# Changing a minibinder against a Rhodanobacter DUF2188 protein

A lone tryptophan stood out among the arginines, leucines and glycines at this site on the DUF2188 domain-containing protein from Rhodanobacter. Its designed partner was an 82-residue minibinder. Every structure and outcome here came from computation, and none from an assay.

Target sequence: MEIFYIPLNADAKHGWTIPIPRDGEKQFATRLEALAFARKLAQEESSIKRENNYLCVEGGDRRWRLFTADLMPVAE

Starting binder: GKKLSIPVSVLSPEEPIQVYFDENGINIDLPDEDKKGKSRIRTIKTKSVKEAEKVVKDFLKKKGKELPKKLAEAFEKYKKLQ

Predicted complex (target, then binder):
Amino acid sequence: MEIFYIPLNADAKHGWTIPIPRDGEKQFATRLEALAFARKLAQEESSIKRENNYLCVEGGDRRWRLFTADLMPVAE
Amino acid sequence: GKKLSIPVSVLSPEEPIQVYFDENGINIDLPDEDKKGKSRIRTIKTKSVKEAEKVVKDFLKKKGKELPKKLAEAFEKYKKLQ
């Protein structure tokens, strides 16, 4: 099970960093690009493995919310 | 306190929009840029479904996009809980 974290704000030096399972990481200048890439990875991992993979997205209220790879919310 | 949360993200090609509902109303996270062109999030808060729909529709209209079905359904669900 992989969880990809999308924080509200970029790191000043590195932007948004998305780890690649078994293969390092990739950095993005925009949250949209990071989200799109993380979604793609979550979908690919679900195809490779039988387990669910998620995105965890920080909202403007600083709360982290869990989503499926199809961006469907997981119940609180 | 008790919360109702219906997080919604709008997918590419437009910026993802997250809407969430809580005891204080409707919260809309919209993408924004600072003076250096860096991406950031601006949050608009309102208790009015009509205002919230207008905010999202106006933002998406600038991008040439329509209000997504998932978001429209979330707004309707919230109206029913009022």

Each round altered the best binder so far, called the parent sequence, and was compared with it.

## Round 1: P16D/Y20N/S39Y

The predicted effect of P16D/Y20N/S39Y was strongly positive. On binder strand 2, Pro16 had rested on target Leu32; Asp16 added a hydrogen bond to its backbone and a salt bridge to target Arg31, plausibly suiting this positive patch. Nearby, Asn20 traded tyrosine's hydrogen bonds with the target's Gly60 and Asp61 backbone for one with Arg65.

On strand 4, Tyr39 kept serine's contact with target Trp16, reached Thr30 and Arg31, and hydrogen-bonded to the Leu32 backbone. No change could be credited alone, and all three entered the parent sequence.

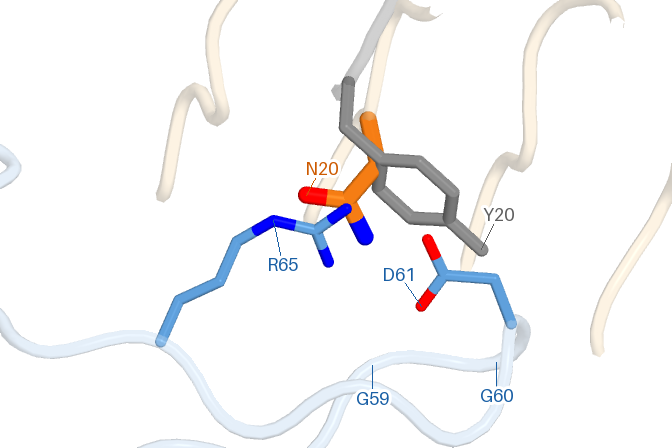
Y20N near target Gly60, Asp61 and Arg65, with the old side chain gray, the new one orange and target residues blue. In every panel, a dashed line is a polar contact in that particular model; some don't hold up in repeat predictions, and the text doesn't count them.

## Round 2: Q18E/N20L

Q18E/N20L was computed to be highly unfavorable and was dropped. On binder strand 2, Gln18 had hydrogen-bonded to target Arg31, and Asn20 to target Arg65. The variant could not be placed reliably. Leucine's side chain cannot hydrogen-bond, which may have contributed.

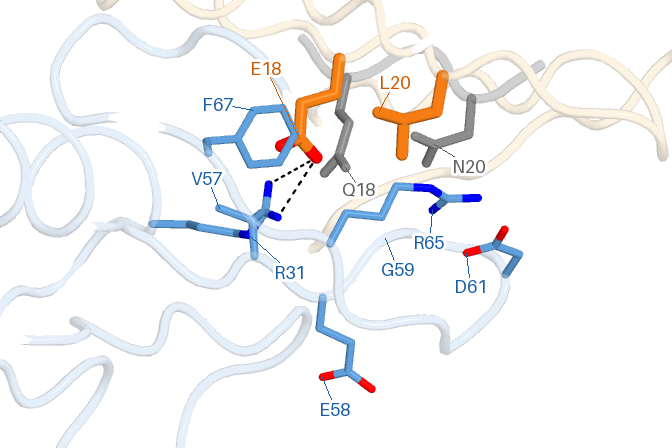
Q18E/N20L with target residues including Arg31, Arg65 and Phe67.

## Round 3: D16E/N20F

With D16E/N20F the modelled interaction got much weaker, so the parent sequence stayed. Binder Glu16 touched target Leu32 but lost the Arg31 salt bridge. Binder Phe20 lay against target Gly59, Arg65 and Phe67 without asparagine's hydrogen bond, and the binder shifted. Glutamate preserved the charge, suggesting that side-chain length also mattered for the bridge.

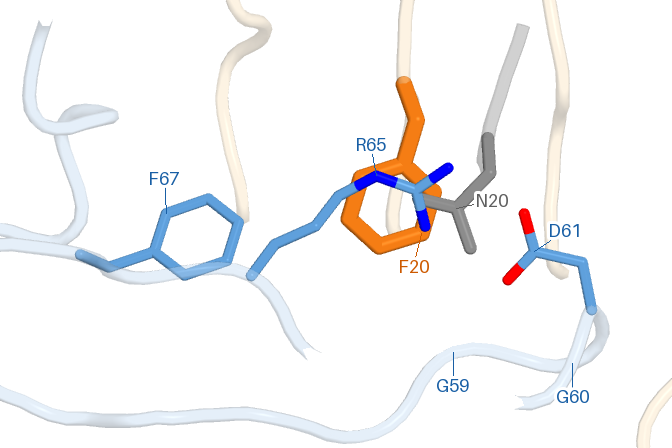
N20F beside target Gly59, Arg65 and Phe67.

## Round 4: Y39R/R40Q

Y39R/R40Q was expected to hurt and was not kept. On binder strand 4, Arg39 retained only target Trp16 among tyrosine's partners, and Gln40 lost a faint contact with target Asn9. A positive charge near target Arg31 may have been unwelcome.

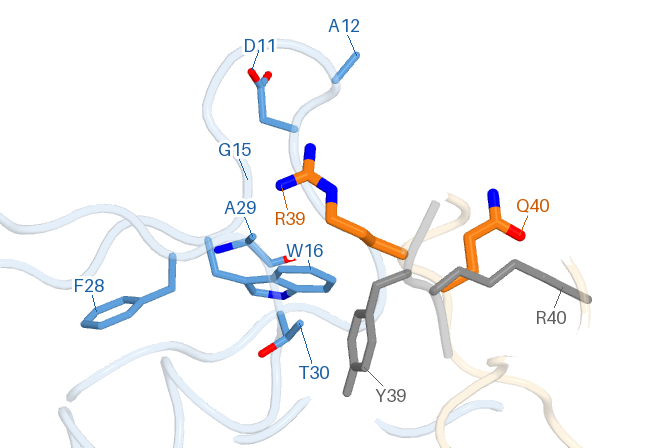
Y39R/R40Q with target Trp16, Ala29 and Thr30.

## Round 5: N27A/D29E

N27A/D29E had a large negative predicted effect and was discarded. On binder strand 3, Ala27 gave up a light touch on target Asp61. Binder Glu29 kept aspartate's hydrogen bond to the target Gly60 backbone and added one to that of Asp61, but brought its charge near the Asp61 carboxylate. Repulsion may have outweighed the gain.

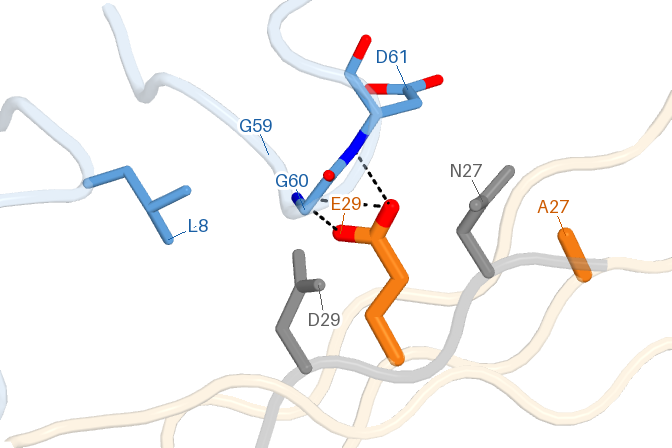
N27A/D29E near target Leu8, Gly59, Gly60 and Asp61.

## Round 6: D16T/I41L

The modelled interaction became far weaker with D16T/I41L, leaving the parent sequence in place. Binder Asp16 had paired with target Arg31, while Ile41, on strand 4, had fitted against target Leu8 and Arg31. No trustworthy arrangement emerged, so lost charge and altered branching were only possible causes.

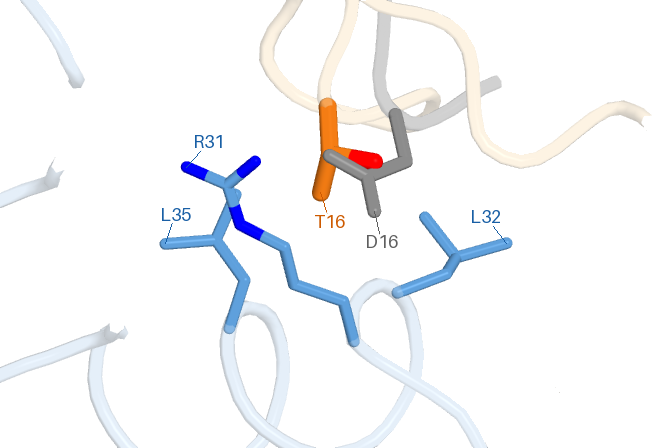
D16T with target Arg31, Leu32 and Leu35.

## Round 7: E14T/K38V/Y39D

E14T/K38V/Y39D was computed to be unfavorable and was set aside. In a binder loop, Thr14 still grazed target Leu32 but no longer Arg39. On strand 4, Val38 met target Gly15, whereas lysine had brushed Ala12. Binder Asp39 kept target Thr30 and made a backbone hydrogen bond with Ala29, but lost Trp16, Arg31 and Leu32. The individual effects could not be separated.

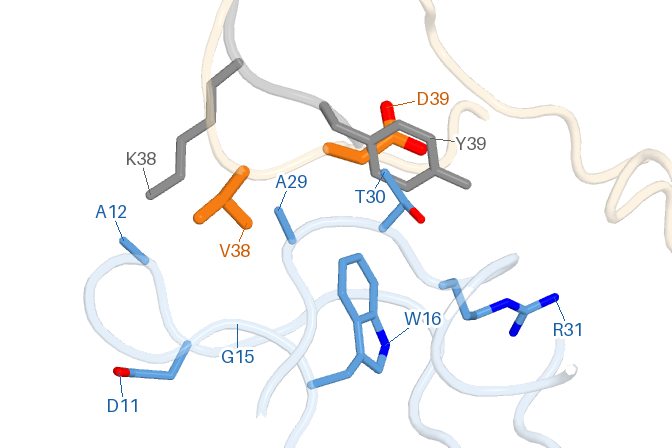
K38V/Y39D among target Ala12, Gly15, Trp16, Ala29 and Thr30.

## Round 8: P13G/Y39P

P13G/Y39P was expected to help, and the variant became the parent sequence. In the binder loop, Pro13 had leaned on target Leu71; Gly13 only skimmed Leu32, Leu35, Arg39 and Leu71. Binder Pro39 sat against target Ala29 and Thr30, giving up tyrosine's contacts with Trp16, Arg31 and Leu32. Hydrogen bonds also disappeared elsewhere, so the contacts did not explain the gain.

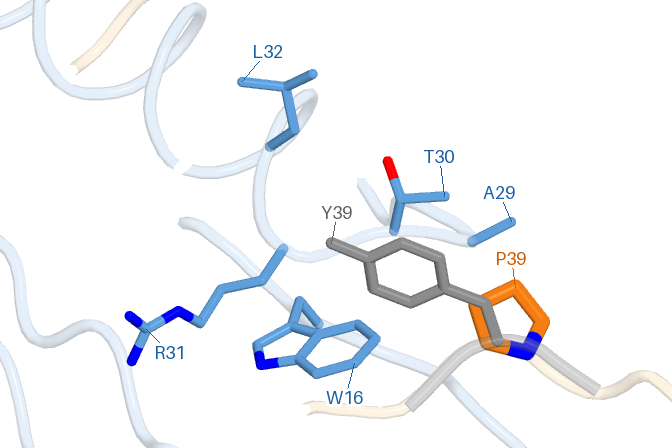
Y39P beside target Trp16, Ala29, Thr30 and Arg31.

## Round 9: L11R/G13S

For L11R/G13S the predicted effect was strongly negative, and neither change was kept. On binder strand 1, Leu11 had nestled among target Leu35, Val57, Phe67 and Leu71, with loop residue Gly13 at the edge. The variant's placement was uncertain, but that hydrophobic patch probably accommodated a charge poorly.

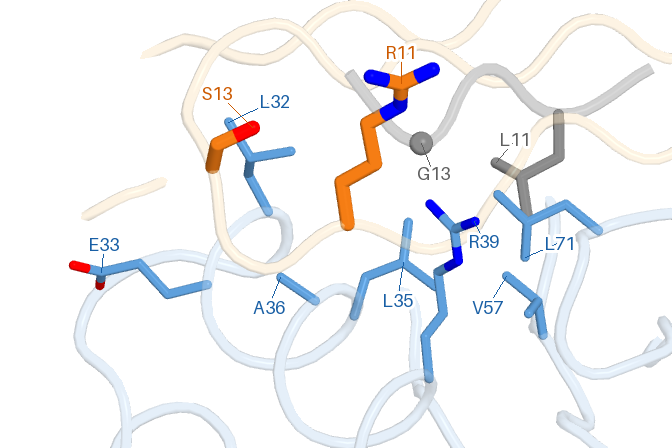
L11R/G13S laid onto the earlier design's pose, with target Leu35, Arg39, Val57 and Leu71.

## Round 10: D16S/I41G

D16S/I41G was expected to hurt greatly and was rejected. Binder Ser16 still touched target Leu32 but lacked the salt bridge. Binder Gly41 made a backbone hydrogen bond to target Asn9 but had no side chain to cover Leu8 and Arg31. Both changes withdrew contact from Arg31, a likely cost.

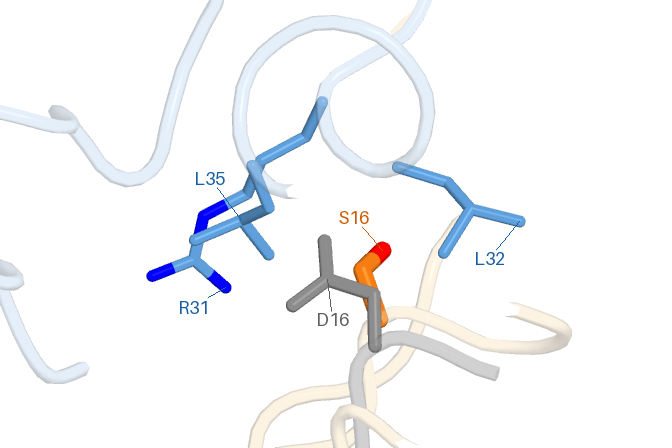
D16S near target Arg31, Leu32 and Leu35.

## Round 11: V8I/Y78V

With V8I/Y78V the modelled interaction got stronger, and both changes joined the parent sequence. Neither binder position 8, on strand 1, nor 78, on helix 2, touched the target consistently before or after. Elsewhere, binder Asp22 gained a salt bridge to target Arg63, and binder Ile41 regained a backbone hydrogen bond to target Asn9. The effect may have been indirect, through the binder's own packing.

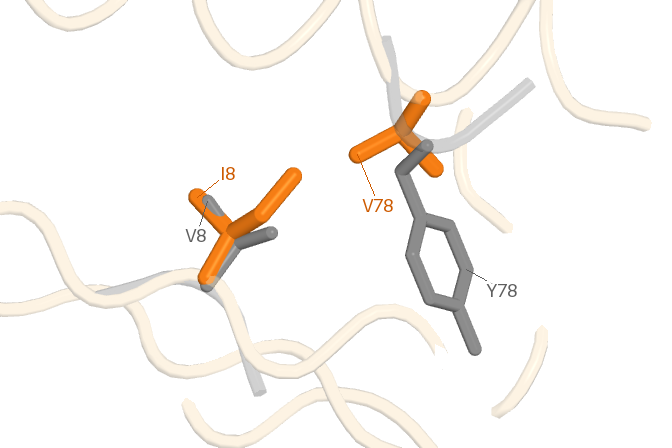
V8I/Y78V, with no target residue close enough to be drawn.

## Round 12: N20G/T43I

N20G/T43I was computed to be very unfavorable and went no further. Binder Gly20 lost the hydrogen bond to target Arg65 and hardly reached it. On strand 4, Ile43 touched target Gly60 as threonine had. The missing bond, or glycine's flexibility within a strand, may have contributed.

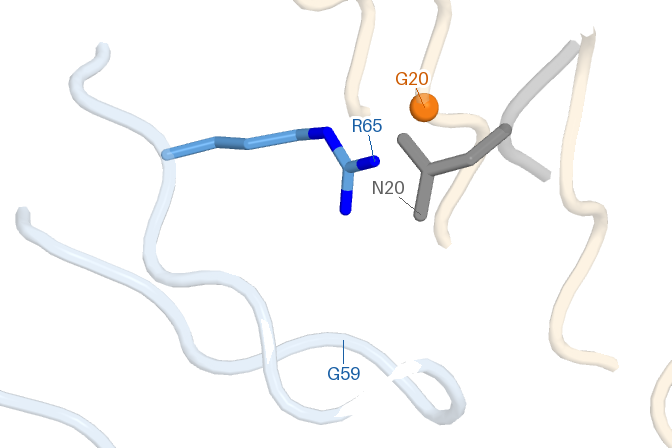
N20G with target Gly59 and Arg65.

## Round 13: D29L/P39L

D29L/P39L made the modelled interaction much weaker, and the parent sequence stood. Binder Asp29 had hydrogen-bonded to the target Gly60 backbone, and binder Pro39 had lain against target Ala29 and Thr30. No dependable complex was predicted; leucine at 29 was perhaps a poor partner for a polar backbone.

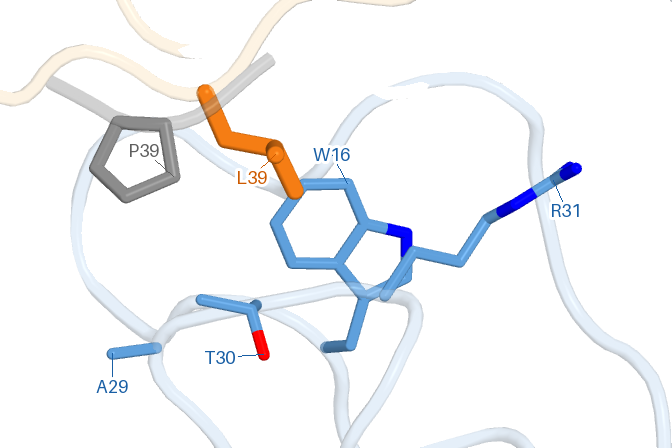
P39L laid onto the earlier design's pose, near target Trp16, Ala29 and Thr30.

## Round 14: D16W/I41H

The predicted effect of D16W/I41H was large and negative, so it was dropped. Binder Trp16 spread across target Leu32, Leu35, Ala36, Arg39 and Leu71 but lost the Arg31 salt bridge. Binder His41 kept target Leu8 and also lost Arg31, while binder Leu11 left target Leu35 and Val57. Broader coverage apparently did not compensate.

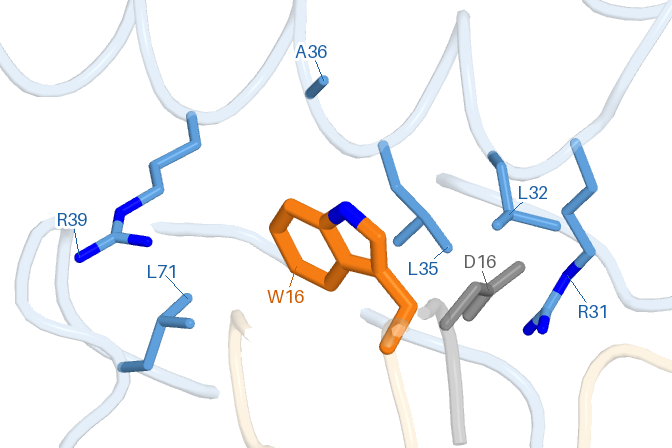
D16W among target Arg31, Leu32, Leu35, Arg39 and Leu71.

## Round 15: G13S/K45A

G13S/K45A was expected to hurt and was not retained. Binder Ser13 replaced glycine's glancing contacts with a hydrogen bond to target Arg39 and firmer contact with Leu71. On strand 4, Ala45 lost a marginal contact with target Gly60. Binder Leu11 lost target Val57 and Leu71, possibly costing more than the new bond offered.

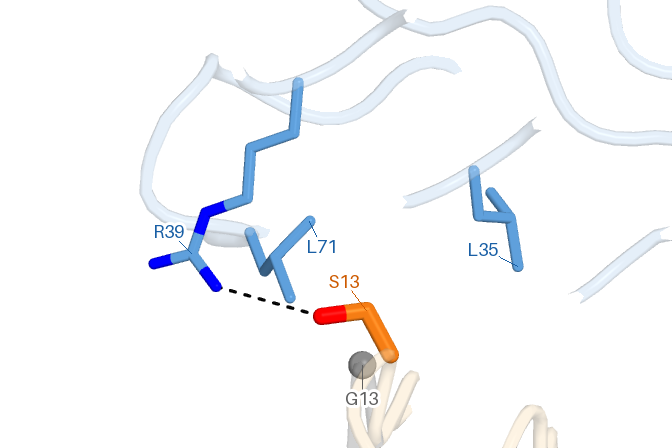
G13S beside target Leu35, Arg39 and Leu71.

## Round 16: L11K/D29L/T43I

L11K/D29L/T43I was computed to be highly unfavorable and was discarded. Binder Leu11 had occupied the hydrophobic patch, while Asp29 and Thr43 had met target Gly60. The variant found no convincing position. Charge facing a nonpolar surface and nonpolar groups facing backbone were plausible reasons.

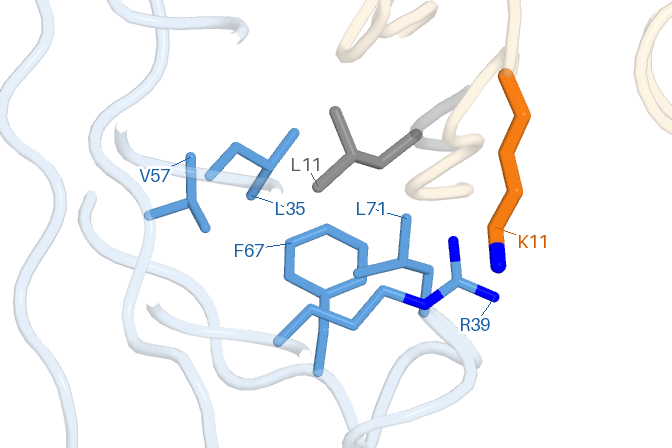
L11K laid onto the earlier design's pose, with target Leu35, Val57, Phe67 and Leu71.

## The final design

The best design came from round 11 and carried V8I/P13G/P16D/Y20N/S39P/Y78V. Its interface was confidently predicted, and its modelled interaction was far stronger than the starting binder's.

Final binder: GKKLSIPISVLSGEEDIQVNFDENGINIDLPDEDKKGKPRIRTIKTKSVKEAEKVVKDFLKKKGKELPKKLAEAFEKVKKLQ

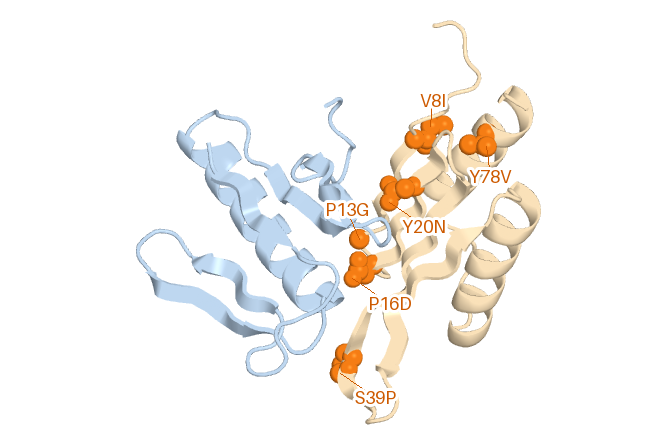
The whole final complex, with the target pale blue, the binder pale orange and side chains that differ from the start as orange spheres.

## What this target wants from a binder

The predictions favored a hydrophobic leucine at binder position 11 against target Leu35, Val57, Phe67 and Leu71. Around target Arg31 they favored a short acid, binder Asp16, together with the branched, nonpolar Ile41. Small polar binder residues suited the other side of the site: Ser9 and Asn20 hydrogen-bonded to target Arg65, Asp22 paired with target Arg63, and Asp29 bonded to the target Gly60 backbone. Binder Pro39, against target Ala29 and Thr30, was favored in combination with binder Gly13.

The predictions disfavored variants that put a positive charge at binder position 11, replaced Asp16, Asn20 or Ile41, lengthened or removed the acid at 29, or placed serine at 13. Because changes always came in groups, these preferences for individual positions remained inferences.